A phenylalanine midway along a helix marks this site on a type II toxin-antitoxin RelE/ParE family toxin from Campylobacterales. The binder is a nanobody, numbered sequentially rather than by an antibody scheme. All structures and outcomes here are computed, not measured.

Target: MHKILYSNQAYTDLEEAISYISKESSRNAFEYLSRYENKIELLKLNPNMGNDCKNKNIKKSCKILVHESHIIVYKVIKSKKEIFIIRIFHASVNYKNKL

Starting nanobody: EVQLVESGGRLVRTGGSLRLSCAASGDVFNIKQMGWFRQAPGKEREVVAEINANFGYTWHADFVKGRFTISRDNAKNTVYLQMNSLKPEDTAVYYCAARGPENLTREYDHWGQGTQVTVSS

That phenylalanine, target Phe30, initially meets binder Gln33, Glu50 and Trp59. In CDR2, Phe55 and Tyr57 cover a hydrophobic patch around target Leu33, while CDR3 reaches target Glu31, Asn38 and Leu42.

The first variant, Gln33Asn with Tyr57Trp and Leu104Thr, scores below the start. Binder Asn33 adds a hydrogen bond to target Ser34, and Trp57 extends to target Ser22 and Phe30. However, Thr104 gives up leucine's packing against target Glu41 and Leu42 and its backbone hydrogen bond to Asn38, losses that may outweigh the gains.

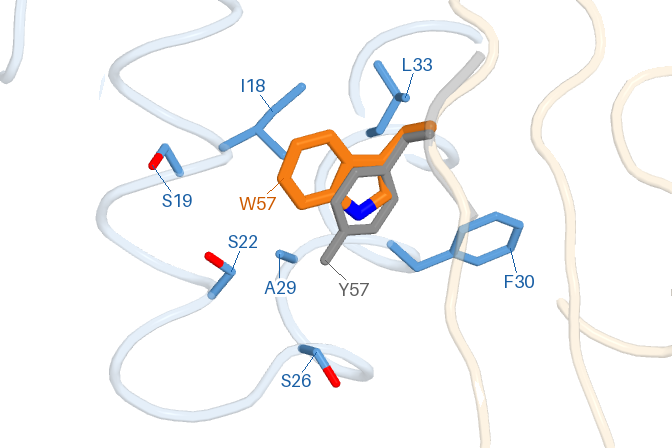
Tyr57Trp near target Ile18, Ser22, Phe30 and Leu33, with the old side chain gray, the new one orange and target residues blue. In every panel, a dashed line is a polar contact in that particular model; the text goes by what most predictions agree on, which may be fewer bonds.

Phe55Trp with Thr58Phe is predicted to improve binding and becomes the running best. The larger ring at 55 keeps target Tyr6, Tyr11, Leu14 and Leu33, trading Glu37 for Glu15, while Phe58 only grazes the target. Better coverage of the patch is plausible, though neither mutation is isolated. Binder Glu50 loses its salt bridge to target Arg27.

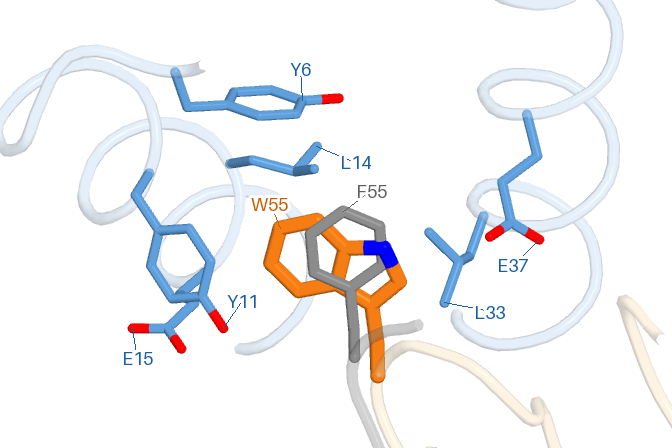
Phe55Trp among target Tyr6, Tyr11, Leu14, Glu15 and Leu33.

Predicted affinity decreases sharply with Glu50Pro, Ile51Leu and Arg106Tyr. Previously, binder Glu50 rested on target Phe30, Ile51 brushed it, and Arg106 lay near target Arg35. The variant cannot be placed reliably, so its contacts are unknown; proline may distort the strand leading into CDR2.

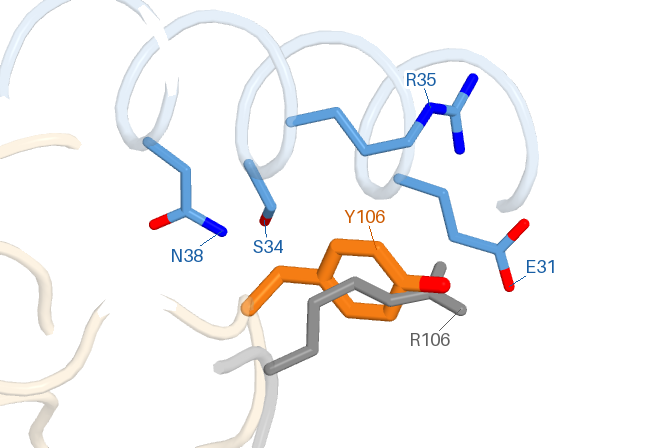
Arg106Tyr beside target Glu31, Ser34, Arg35 and Asn38.

Gln33Tyr with Asn52Ile is expected to hurt badly, and no dependable binding geometry emerges. In the running best, both binder residues touch target Phe30, with Gln33 hydrogen-bonding to target Ser34 and Asn52 to target Glu37. A bulky ring and a branched hydrocarbon probably cannot replace these amides.

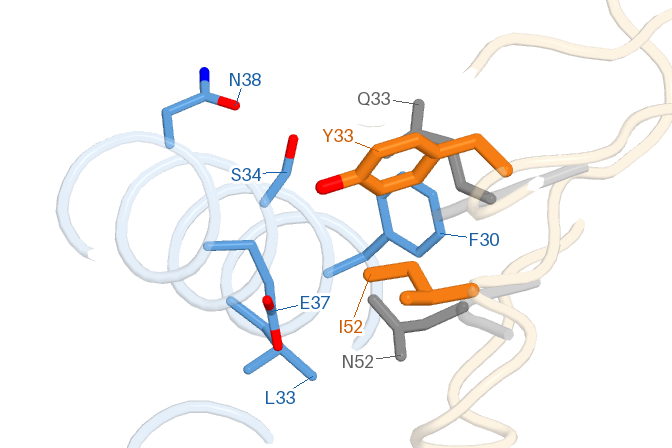
Asn52Ile and Gln33Tyr with target Phe30, Leu33, Ser34 and Glu37.

Together, Gly100Tyr, Pro101Arg and Arg106Asn are predicted to stabilize the complex, and all are carried forward. Binder Arg101 lies against target Glu41, which proline scarcely reached, and binder Lys32 shifts from Glu41 to hydrogen-bond with target Ser34. Neither Tyr100 nor Asn106 makes steady contact, but removing binder Arg106 may relieve repulsion from target Arg35.

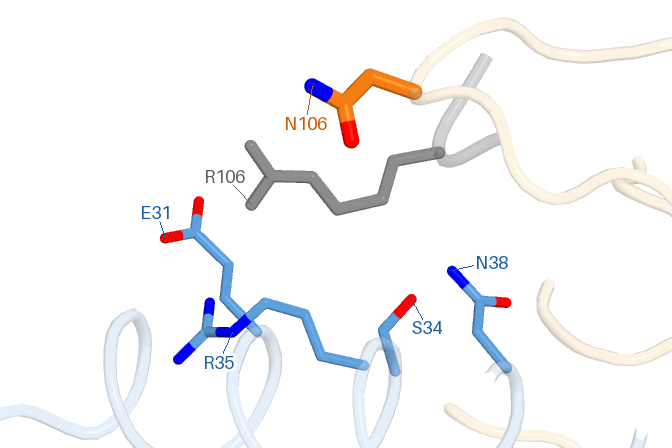
Arg106Asn facing target Glu31, Ser34, Arg35 and Asn38.

With Asn54Lys, Tyr57Phe and Arg99Ile, predicted affinity increases, making this the running best. Binder Phe57 keeps tyrosine's contacts with target Ile18 and Leu33, a nonpolar surface that may prefer a ring without a hydroxyl. Positions 54 and 99 lose their hydrogen bonds to target Glu37 and Ser34, respectively, but binder Asn106 now bonds to target Ser34 and Asn38, perhaps compensating.

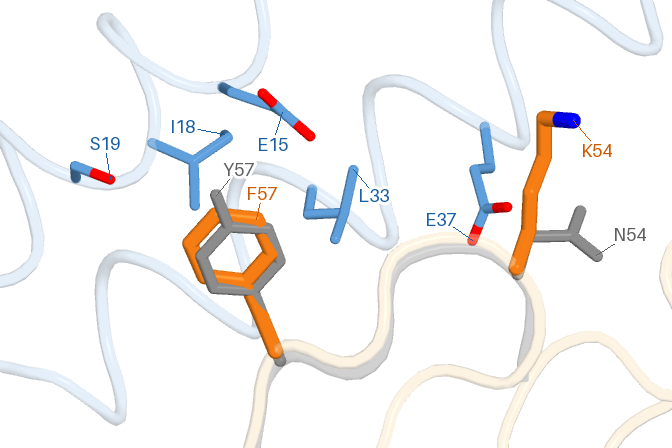
Tyr57Phe and Asn54Lys near target Ile18, Leu33 and Glu37.

The variant carrying Lys32His, Ile51Glu and Arg101Asn scores far below the running best and has no credible docked position. It removes binder Lys32, which hydrogen-bonds to target Ser34 and Asn38, and Arg101, by now salt-bridged to target Glu37. Losing positive charge beside an acidic surface is a likely cost, and binder Glu51 could also disturb the fold.

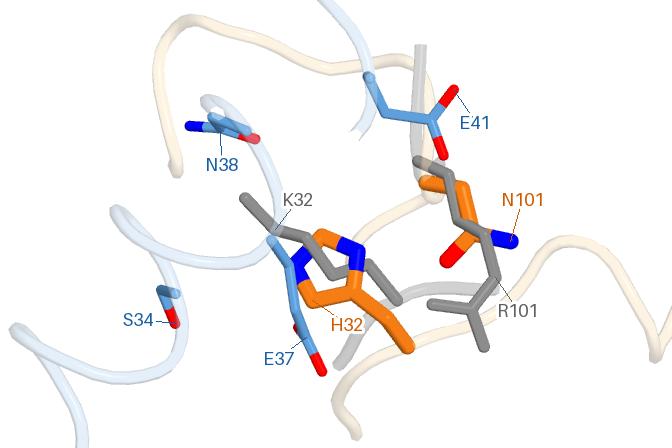
Lys32His and Arg101Asn with target Ser34, Glu37, Asn38 and Glu41.

Combining Glu50Pro, Asn52Ile and Leu104Tyr is predicted to impair binding severely. The original residues engage target Phe30, Glu37 and Leu42, respectively, but the new arrangement is too uncertain to read. Both CDR2 mutations appeared in earlier poorly scoring variants, so this says little about tyrosine at 104.

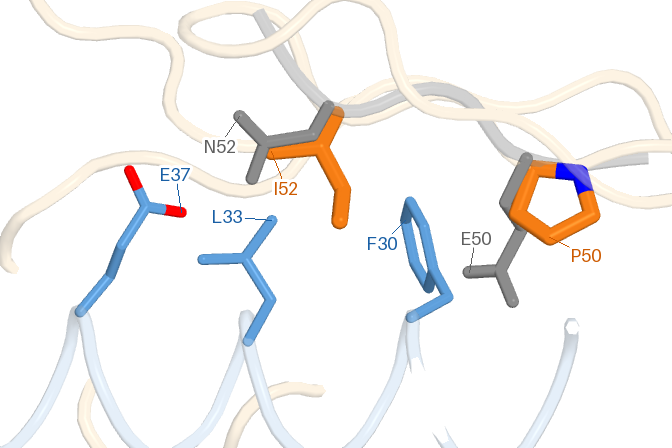
Asn52Ile and Glu50Pro, overlaid on the earlier design's pose, beside target Phe30, Leu33 and Glu37.

Lys32Met with Asn52Leu is predicted to destabilize the complex greatly. Binder Met32 lies along target Glu37 and Glu41, and Leu52 against target Phe30, Leu33 and Ser34. Gone are the hydrogen bonds from position 32 to target Ser34 and Asn38 and from 52 to Glu37, suggesting that packing alone cannot satisfy this polar stretch.

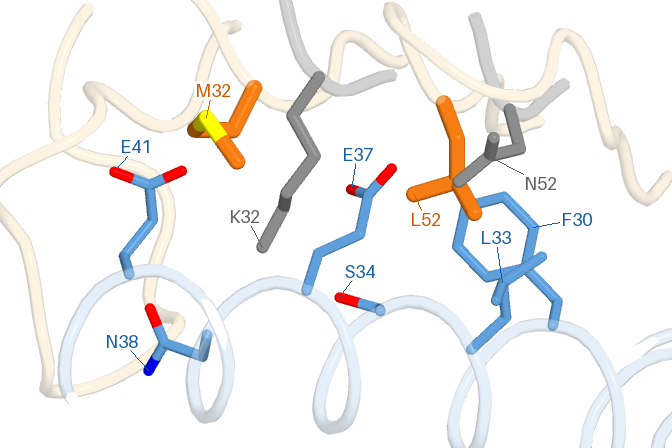
Asn52Leu and Lys32Met along target Phe30, Ser34, Glu37 and Asn38.

A large decrease in predicted affinity follows Lys32Asn, Phe58Met and Leu104His, leaving the binding mode unresolved. Asparagine may be too short to reproduce lysine's bonds to target Ser34 and Asn38, and histidine may suit target Leu42 less well than leucine does. Binder Phe58 had little contact to lose.

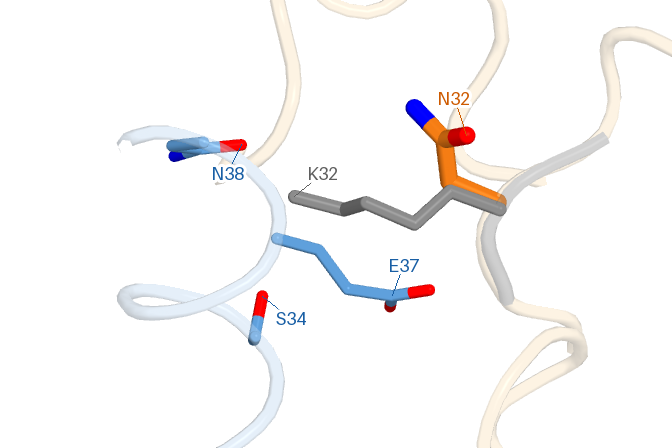
Lys32Asn, superimposed on the earlier design's pose, near target Ser34, Glu37 and Asn38.

Trp55Phe with Arg101His scores about level with the running best, which is retained. Binder Phe55 keeps target Tyr11, Leu14 and Leu33, losing Tyr6 and Glu15 but gaining Glu37. His101 rests against target Glu41 in place of arginine's salt bridge to Glu37. Unless the changes offset each other, neither the larger ring nor that bridge seems essential.

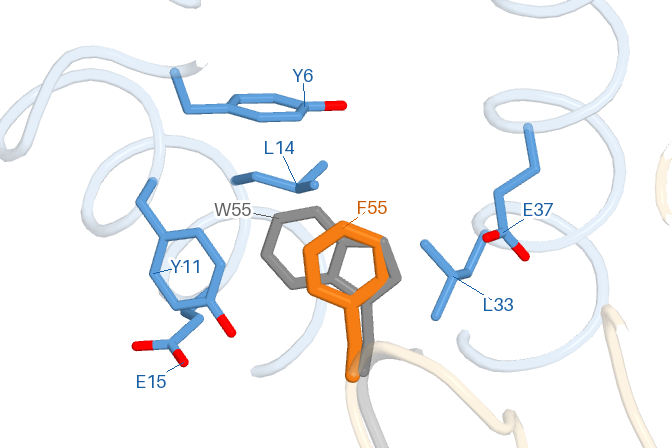
Trp55Phe surrounded by target Tyr6, Tyr11, Leu14, Leu33 and Glu37.

The pair Lys32Gln and Trp59Thr is expected to hurt. Binder Thr59 preserves contact with target Ser26, Arg27 and Phe30, even adding hydrogen bonds to Ser26 and the Arg27 backbone. Gln32, though, lacks lysine's bonds to target Ser34 and Asn38, and binder Leu104 and Asn106 also lose hydrogen bonding there. The thinner polar network may explain the decline.

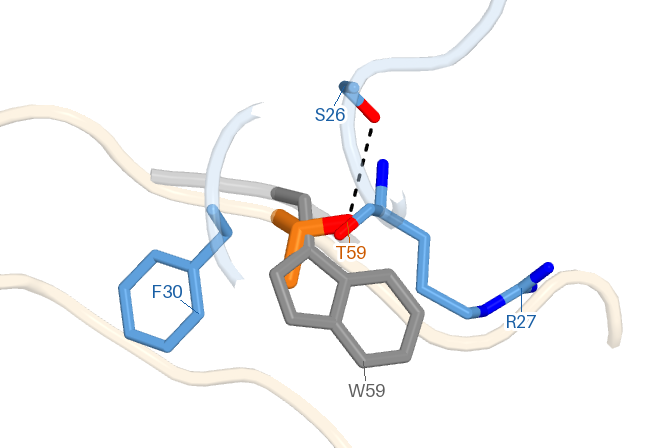
Trp59Thr against target Ser26, Arg27 and Phe30.

Glu50Ile, Phe57Tyr and Asn106Arg together score far below the running best. Binder position 50 still meets target Phe30, and 57 still meets target Ile18 and Leu33. Arg106 only skims target Arg35, abandoning asparagine's hydrogen bonds to Ser34 and Asn38. That loss may contribute, but the contacts do not explain so large a drop.

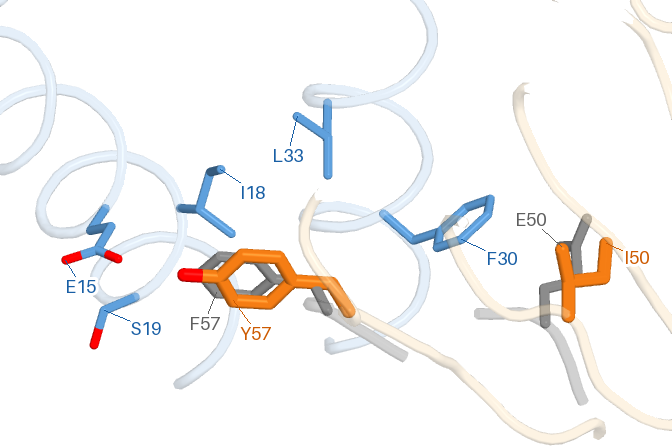
Phe57Tyr and Glu50Ile near target Ile18, Phe30 and Leu33.

When Trp55Phe accompanies Phe57Tyr and Asn106Arg instead, the variant is predicted to impair binding. Both rings stay on the hydrophobic patch, although Phe55 again loses target Tyr6 and Glu15. Binder Arg106 forms a salt bridge with target Glu31, apparently a poor exchange for asparagine's hydrogen bonds. The milder decline hints that Glu50Ile was costly in the preceding variant.

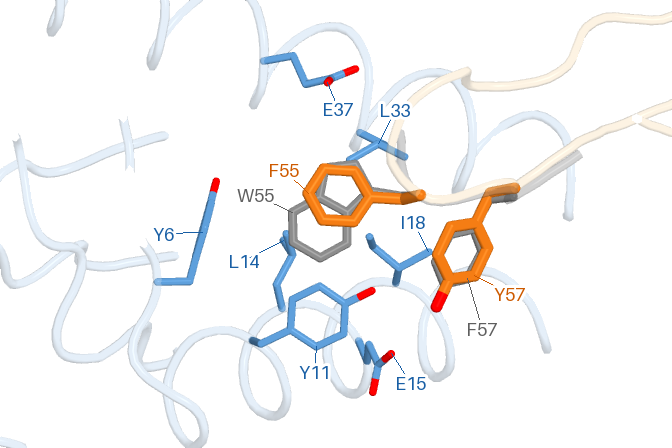
Trp55Phe and Phe57Tyr over target Tyr11, Leu14, Ile18 and Leu33.

Predicted affinity decreases steeply for Asn52Arg, Trp55Leu and Arg101Thr, with no trustworthy model of the complex. The mutations remove the binder's hydrogen bond and salt bridge partners for target Glu37, along with the ring covering target Tyr11 and Leu14. Arginine may also be too large for the space at 52.

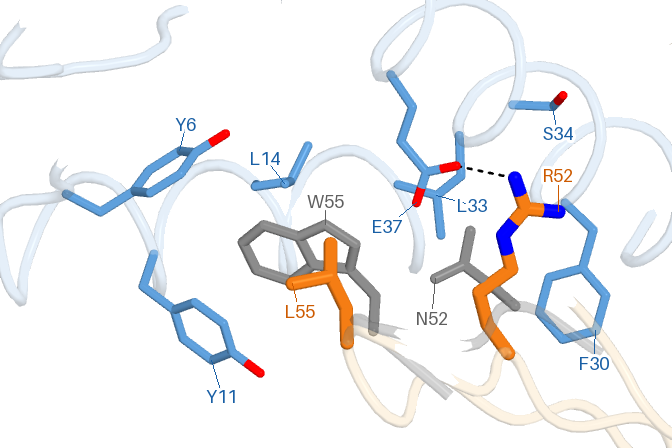
Trp55Leu and Asn52Arg with target Tyr11, Leu14, Phe30, Leu33 and Glu37.

Gln33Tyr, Trp59Pro and Arg101Asn are predicted to destabilize the complex strongly, and the nanobody's placement becomes uncertain. Binder Gln33 and Trp59 both bordered target Phe30, while Arg101 paired with target Glu37. Crowding by tyrosine or backbone strain from proline could be responsible.

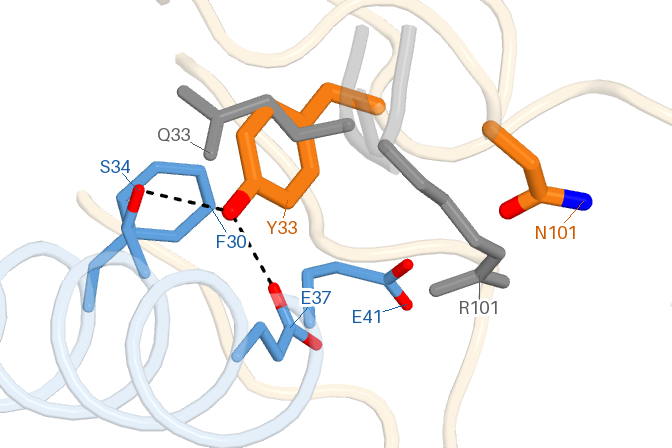
Gln33Tyr and Arg101Asn beside target Phe30, Ser34, Glu37 and Glu41.

The combination of Glu50Asp, Ile51Val and Leu104Phe is expected to hurt greatly. Binder Asp50 keeps target Phe30 and gains a salt bridge to Arg27, Val51 stays peripheral, and Phe104 retains leucine's partners. Elsewhere, binder Lys32 and Asn106 lose their hydrogen bonds to target Ser34. The interface may have shifted, though the contacts only partly account for the effect.

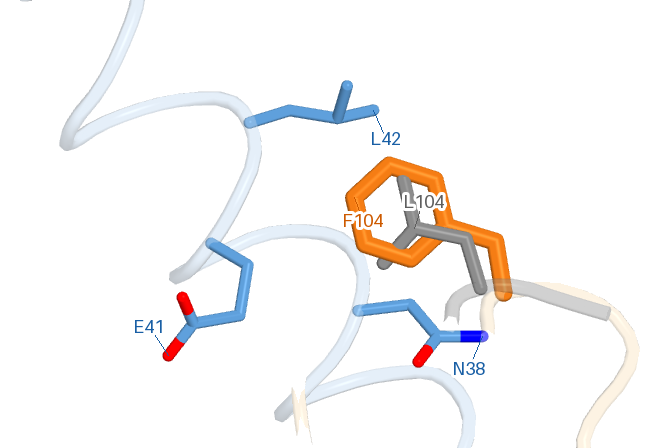
Leu104Phe next to target Asn38, Glu41 and Leu42.

The overall best design carries Asn54Lys, Phe55Trp, Tyr57Phe, Thr58Phe, Arg99Ile, Gly100Tyr, Pro101Arg and Arg106Asn. It scores far above the start, and its interface is predicted with confidence.

Final nanobody: EVQLVESGGRLVRTGGSLRLSCAASGDVFNIKQMGWFRQAPGKEREVVAEINAKWGFFWHADFVKGRFTISRDNAKNTVYLQMNSLKPEDTAVYYCAAIYRENLTNEYDHWGQGTQVTVSS

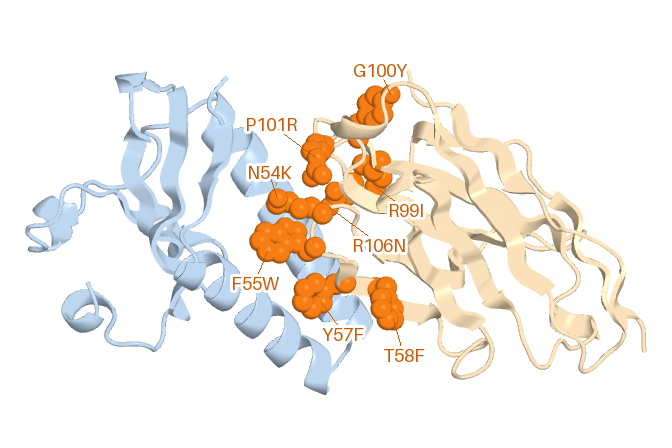
The whole final complex, with the target pale blue, the binder pale orange and side chains that differ from the start as orange spheres.

Against this target, the predictions favor aromatic packing beside a network of hydrogen bonds. The binder's rings are tryptophan or phenylalanine at 55 over target Tyr11, Leu14 and Leu33, phenylalanine at 57 on target Ile18, and tryptophan at 59, which joins binder Gln33 and Glu50 around target Phe30. Target Ser34, Glu37 and Asn38 are best served by polar partners: binder Lys32, Gln33, Asn52 and Asn106. Leucine is favored at binder position 104, against target Leu42 and with its backbone bonded to target Asn38, while 101 appears to accept arginine or histidine.

The predictions disfavor variants that replace binder Lys32, Glu50 or Leu104, put hydrophobic or bulky residues at 52, place tyrosine at 33 or proline at 50 or 59, or restore arginine at 106. Because the mutations came in groups, these preferences are inferences. Across them, a new salt bridge or extra packing does not appear to make up for lost hydrogen bonds to target Ser34 and Asn38.